# Side-chain changes in a minibinder for a Halovivax copper-binding protein

The target is a copper-binding protein of the plastocyanin/azurin family from Halovivax sp. TS33. Its binding site is acidic and formed mostly by loops.

Target sequence: MESRRYALRTIAVAALGGIAGCQGLAGQGSTNDEVDIRAGPRGHLEYDPEELTVSVGDTVVWGFPSENHNVCCVPADSDLADLPAGTEPFASYGDGEPLETVESGETYEHTFDVPGTYVYVCTPHEGAGMTGTVEVRDPAE

The starting binder has 75 residues: SRRERRRELRRFLMDYLDEREDEPLPTPEELERYLRREGGDRARERYEIRSFEEFANFVEPILNYYRYRRYLRRR

Here is the predicted structure of the unmutated complex.
């Protein structure tokens, strides 16, 4: 039977194990070590890094050090969002909630299985230029 | 819960703004007045919003979204 391992196991905020030594609390350190992109660092309207290159099969973790940010790679929700043909859109929010933001201190993850260029936005701040890019490379090419 | 009530308020305000695409975007003050007219003097309490400053911060992402969408539509 497939396990009942759900999104509640997105304990990236409280994950244990290889703490980077930045914090004395296990969950705090694991969150910092597992974050690949920060949305809104120090309250700036940006993703840091703005461009990230990964390999097919990699999981990217967004951290949210400030409030009022999200991740949108859904062309129906943003004209700036773009992804390779035939891939499924993804977002940190559920269907019908394109302006819902991620709570500060939480994370969002996505695993990239199709090579290509993904352009995503922060829907509340796309007019301010808060966009990001993930380049997914197929190492066999 | 507070999150669920905030989602309800967001949808209400987005429906309001969607219906008025050809009108200037309201200010946060104008949106609060609208909310009070529709929900009464205690409307903020229903959504657990304790001040105008908290209301303004809540609606800022919504107004930003519509401002940008309207800009793109007119290009």

The target's loops contribute E67, N68, G94, E97, L99, E100, T101, E103, T123, P124 and H125 to the site, while D77, E126 and G127 are helical. All structures and binding effects described here are computed, and none is an experimental finding. Each round alters the working design, the best binder so far, and is compared with it.

## 1. R10→F, P61→Y and Y68→N

In the model, R10→F in helix 1, with P61→Y and Y68→N in helix 4, appears to impair binding severely. Previously R10 rested against target L99 and E100, P61 against target N68 and P124, and Y68 against target E126 and G127. The variant cannot be placed reliably, and no single change can be blamed.

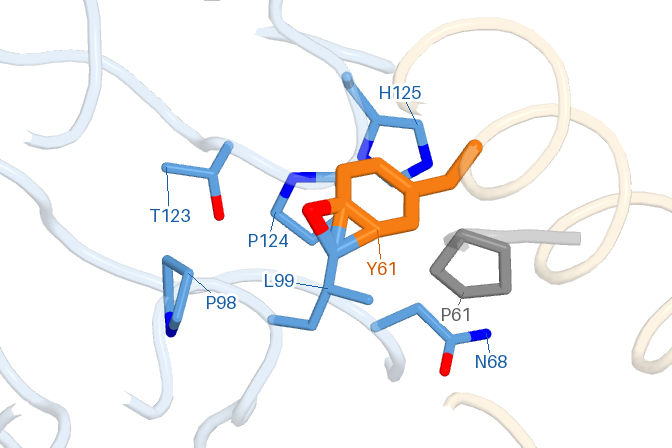
P61→Y near target N68, L99 and P124, with the old side chain gray, the new one orange and target residues blue. Throughout, dashed lines are the polar contacts of just the one model drawn; the text follows the consensus of the predictions, so the two can differ.

## 2. R3→M, R7→Q and N57→A

In the variant with R3→M and R7→Q (helix 1) and N57→A (helix 4), predicted recognition of the target is poorer. R7 had packed on target E97 and formed a salt bridge with E100, whereas R3 and N57 only grazed the target. The new arrangement is uncertain, but removing positive charge beside glutamates plausibly contributes.

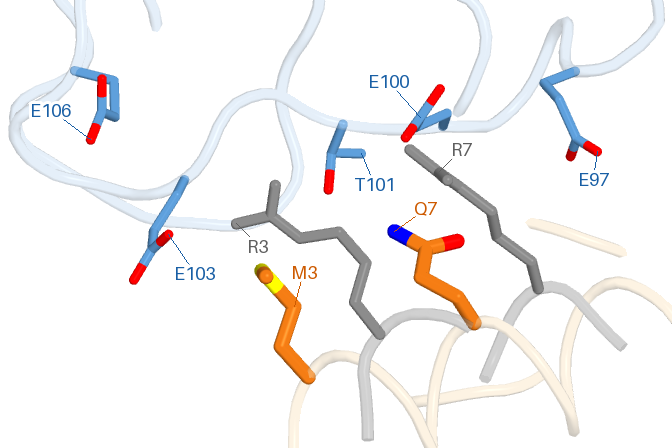
R7→Q and R3→M beside target E97, E100 and E103.

## 3. R7→G, R11→Y and E60→K

Under R7→G and R11→Y (helix 1) and E60→K (helix 4), predicted affinity falls sharply. Neither glycine nor tyrosine can reproduce the salt bridges of R7 to target E100 and R11 to target E97. Glycine may also loosen the helix, though the combined changes and an unresolved pose leave the cause open.

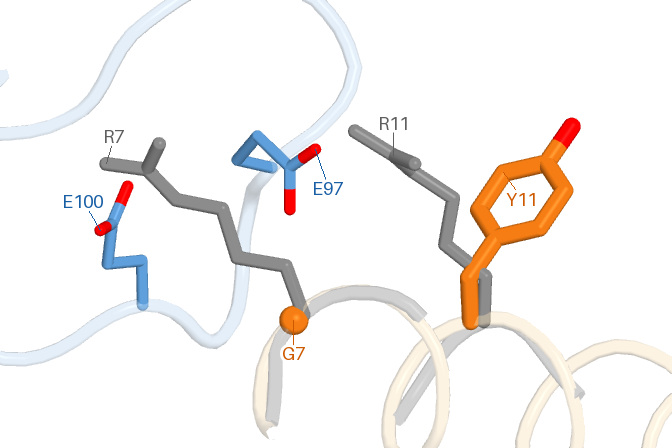
R11→Y and R7→G, overlaid on the earlier pose, with target E97 and E100.

## 4. R10→H

One would expect the R10→H variant to bind far more weakly than the working design. No dependable pose emerges. Histidine is shorter than arginine and mostly neutral, so it probably lacks both the reach to cover target L99 and the charge to complement E100.

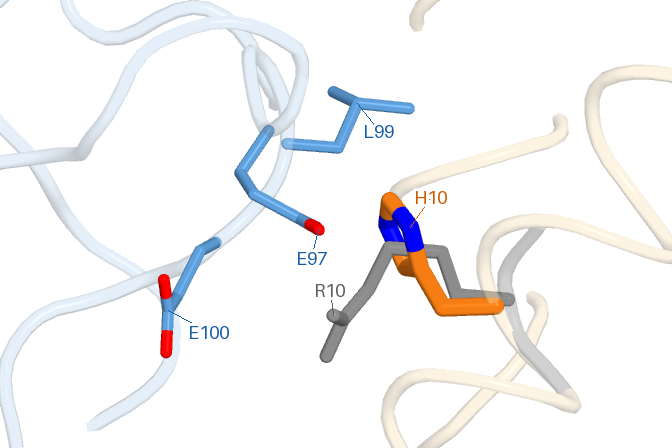
R10→H, overlaid on the earlier pose, with target E97, L99 and E100.

## 5. E60→K

Carrying E60→K alone, the binder is predicted to be weaker. E60 only brushed target N68 and H125, and the lysine variant has no settled placement. Such light contacts do not explain the loss, but added positive charge evidently does not help everywhere on this acidic target.

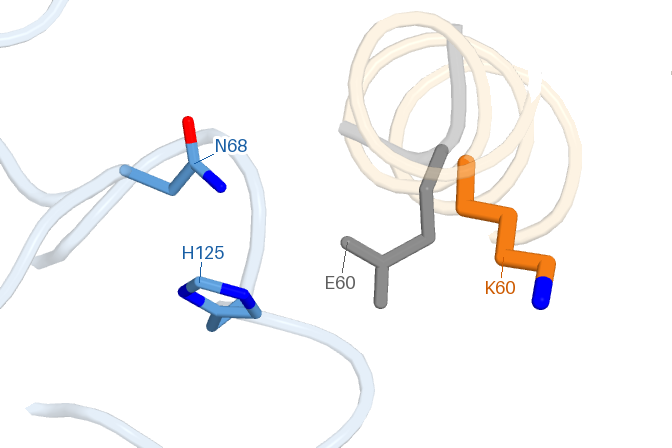
E60→K near target N68 and H125.

## 6. D41→P

D41→P, in a binder loop, appears to improve binding in the model. Neither residue makes lasting contact with the target, yet binder N57 gains hydrogen bonds to target E67 and N68. Proline may stiffen the loop and help position helix 4, or the lost negative charge may ease repulsion. The working design now includes P41.

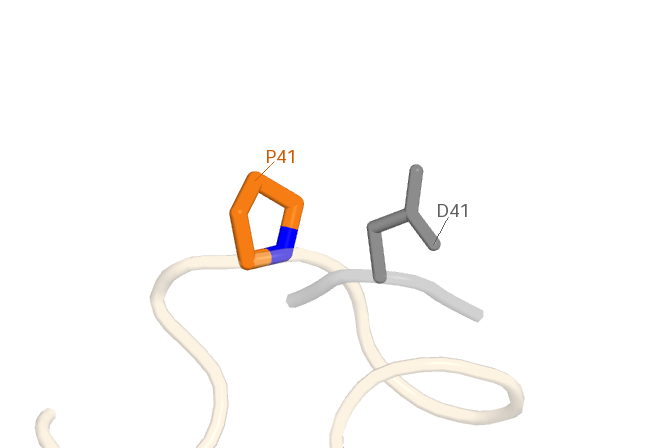
D41→P, with no target residue close enough to be drawn.

## 7. R7→K, N57→I and Y65→K

With R7→K (helix 1) and N57→I and Y65→K (helix 4), predicted recognition is better. K65 still lies against target L99, as the tyrosine did, and adds a salt bridge to target E126, a dual role suited to lysine's hydrocarbon stem and charged tip. I57 trades the asparagine's side-chain hydrogen bonds for packing on target E67, while keeping a backbone hydrogen bond to N68.

K7 stays against target E97 but lets go of E100, on which binder R3 now packs. Binder R11 loses its bridge to target E97. The gain cannot be assigned to one change, and all three are carried forward.

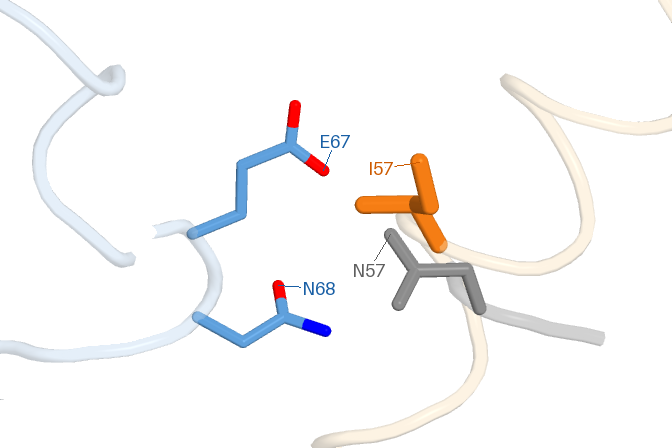
N57→I beside target E67 and N68.

## 8. R3→S, K7→T and I57→T

Under R3→S and K7→T (helix 1) and I57→T (helix 4), computed affinity drops steeply. R3 had been forming a salt bridge with target E100, K7 packing on target E97, and I57 on target E67. The binder no longer finds a clear position, perhaps because these small polar replacements supply less surface and no charge.

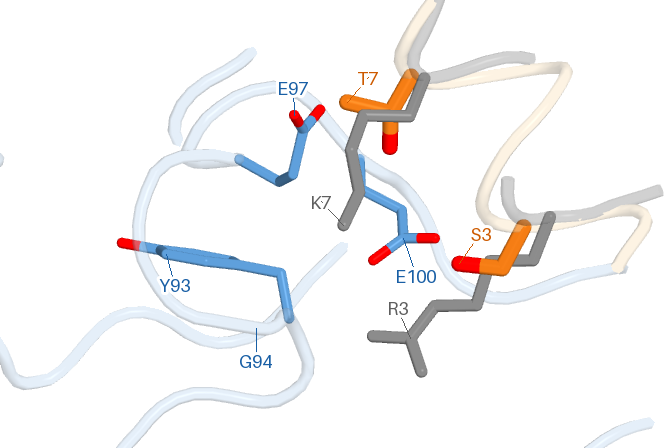
R3→S and K7→T, overlaid on the earlier pose, with target E97 and E100.

## 9. P61→Y

One would expect P61→Y on its own to weaken binding greatly. The compact proline ring in helix 4 sat against target N68 and P124. The variant's pose is unreliable, but a tyrosine is probably too large for that space.

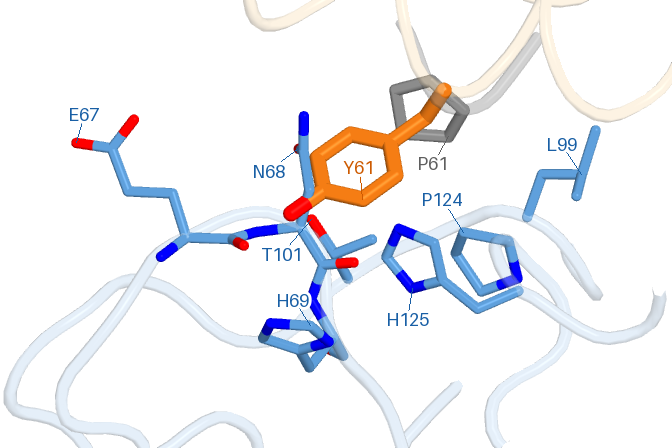
P61→Y, overlaid on the earlier pose, among target N68, T101 and P124.

## 10. R3→S, R10→A and K65→T

Carrying R3→S and R10→A (helix 1) and K65→T (helix 4), the binder is predicted to be much weaker. The original residues formed salt bridges with target E100, E97 and E126, respectively. No replacement is charged, which may explain why no convincing complex forms, although their shares cannot be separated.

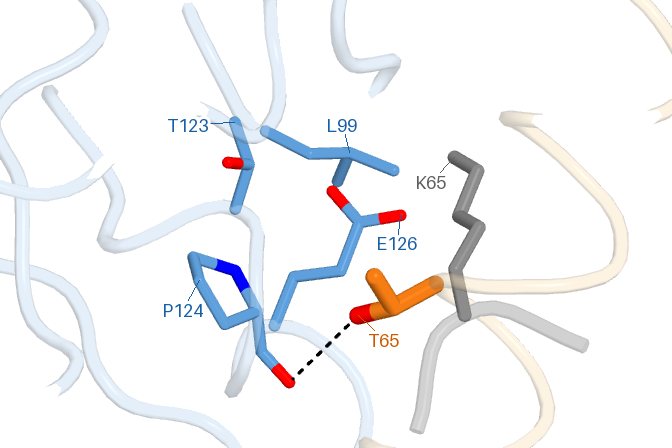
K65→T near target L99 and E126.

## 11. K65→G

K65→G appears to impair modelled binding severely, leaving the binder's position undefined. Glycine can neither cover target L99 nor pair with E126, and it tends to destabilize helices. Since tyrosine also served here, side-chain size may matter as well as charge.

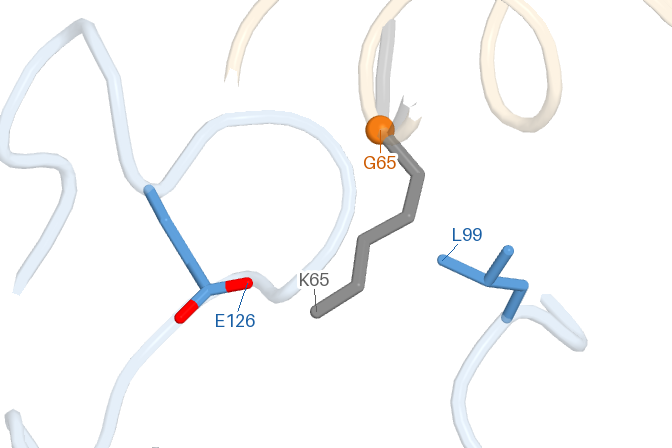
K65→G, overlaid on the earlier pose, with target L99 and E126.

## 12. E60→Y

In the E60→Y variant, predicted recognition is far poorer. In the working design E60 hydrogen-bonds to target N68, whereas the tyrosine variant yields no trustworthy pose. Together with E60→K, this suggests that the position favors a carboxylate that can accept hydrogen bonds.

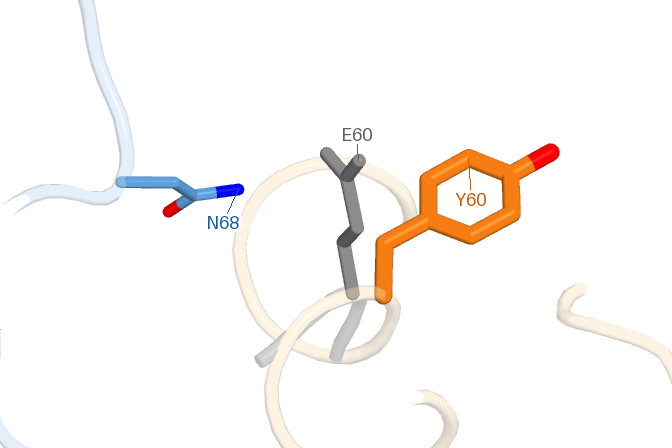
E60→Y, overlaid on the earlier pose, beside target N68.

## 13. R2→Y, I62→V and N64→V

Under R2→Y (helix 1) and I62→V and N64→V (helix 4), predicted affinity goes down sharply. R2 had formed a salt bridge with target E103, I62 had skimmed target L99, and N64 had hydrogen-bonded to the backbone of target P124. Lost charge and valine's poor helix propensity are both possible causes, but the pose is too uncertain to say.

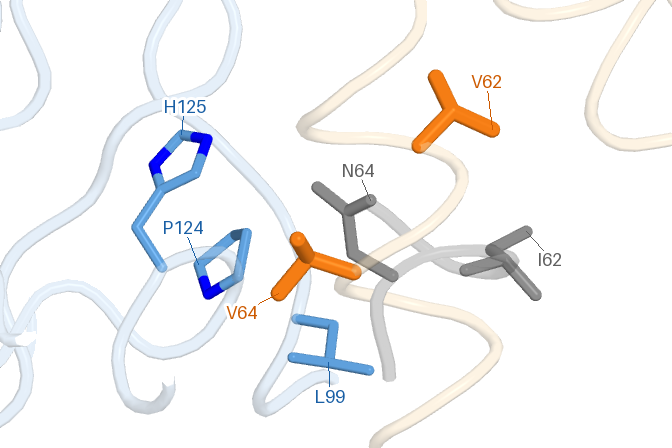
N64→V and I62→V near target L99, P124 and H125.

## 14. P61→I

One would expect the P61→I variant to bind much less tightly. It has no well-defined placement against target N68 and P124, where the proline packed. Hydrophobicity alone seems insufficient, so proline's shape or its effect on the helix backbone may be what counts.

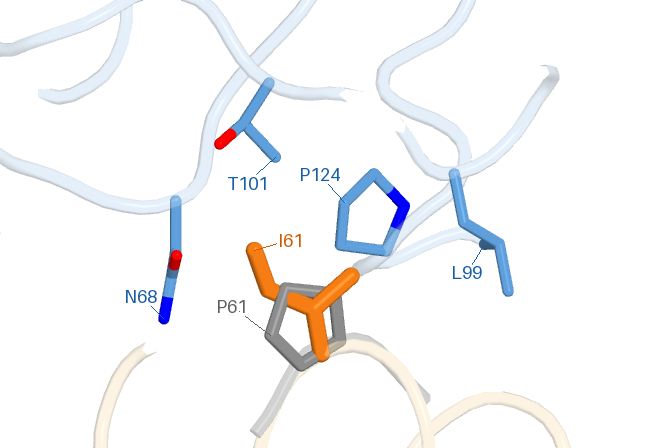
P61→I, overlaid on the earlier pose, near target N68 and P124.

## 15. I57→A

Carrying I57→A, the binder is expected to be far weaker, and it does not dock convincingly. Alanine could in principle keep the backbone hydrogen bond to target N68. The likelier loss is a side chain long enough to engage target E67, as isoleucine and asparagine each did.

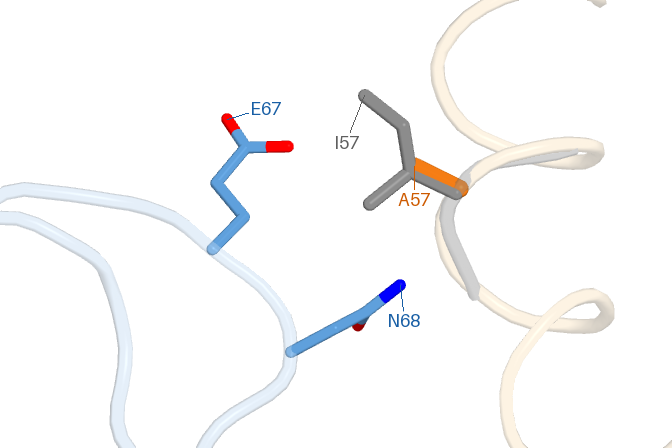
I57→A, overlaid on the earlier pose, with target E67 and N68.

## 16. R2→Y, K7→H and P61→H

R2→Y and K7→H (helix 1) with P61→H (helix 4) appear to impair binding greatly in the model. Aromatic rings replace the charges facing target E103 and E97 and the proline against target N68 and P124. No credible pose results. This agrees with the earlier losses at binder position 61, without isolating that change.

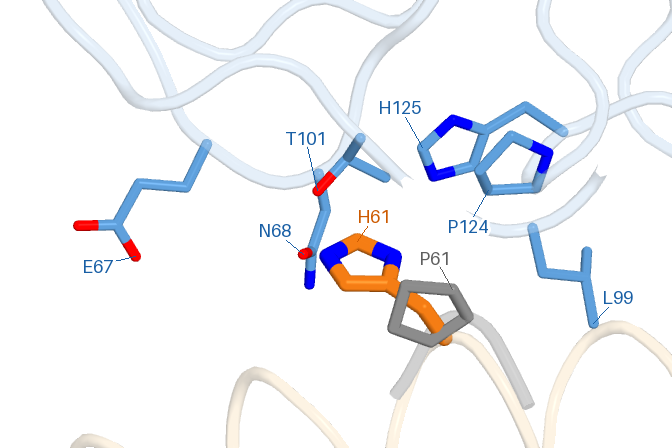
P61→H, overlaid on the earlier pose, near target N68 and P124.

## 17. R10→S

In the R10→S variant, computed recognition is much poorer and the binding mode is unclear. R10 formed a salt bridge with target E97 while lying against E100, and serine is too short for either role. As with histidine, the inference is that this position needs length and charge.

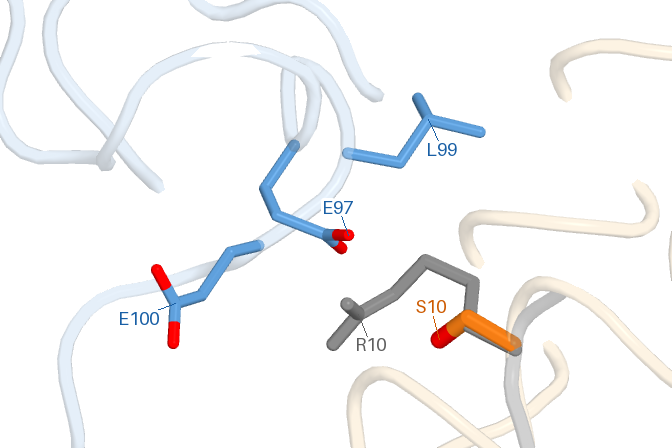
R10→S, overlaid on the earlier pose, with target E97, L99 and E100.

## 18. N64→A

Under N64→A in helix 4, predicted affinity goes up. The hydrogen bond to the backbone of target P124 disappears, and alanine only lightly touches P124 and H125. Binder E60, however, now packs on target H125 and hydrogen-bonds to it. A small, helix-favoring residue may let the helix settle closer, which the branched valine of round 13 might not allow. The change is kept.

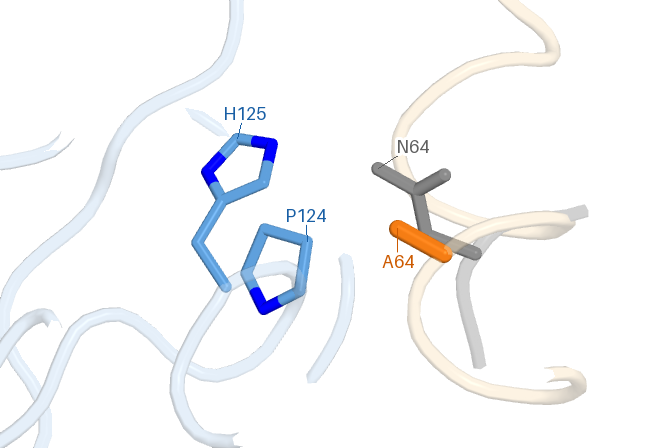
N64→A beside target P124 and H125.

## What the predictions favor

The best design combines R7→K, D41→P, N57→I, N64→A and Y65→K. It is predicted to bind far better than the starting design, with a confidently modelled interface.

Final sequence: SRRERRKELRRFLMDYLDEREDEPLPTPEELERYLRREGGPRARERYEIRSFEEFAIFVEPILAKYRYRRYLRRR

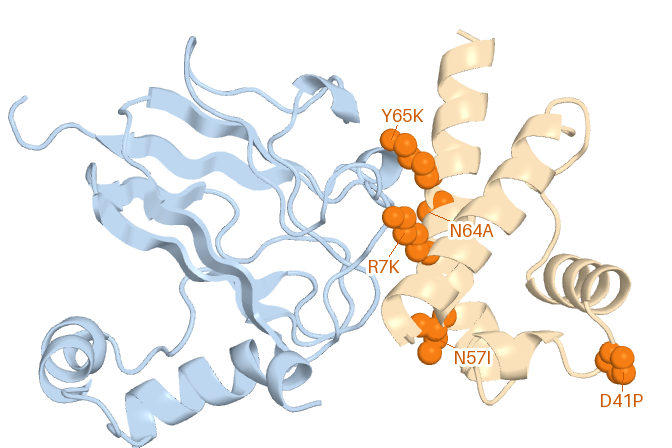
The final complex, with the target pale blue, the binder pale orange and side chains that differ from the start as orange spheres.

On helix 1, the predictions favor long, positive side chains facing the target's glutamates. R2 pairs with target E103, R3 with E100, and K7 and R10 with E97. Of these, only R10 was varied alone. Target L99 provides a hydrophobic contact for binder M14 and the stems of R10 and K65.

Helix 4 needs more varied chemistry: I57 against target E67, an acidic E60 bonding to target N68 and H125, and a compact P61 against target N68, T101 and P124. A small residue suits position 64, while K65 reaches target E126 and Y68 covers target E126 and G127. Away from the interface, proline is favored at loop position 41.

The predictions argue against short or neutral residues at binder position 10, truncation at 57 or 65, lysine or tyrosine at 60, and bulkier replacements for P61.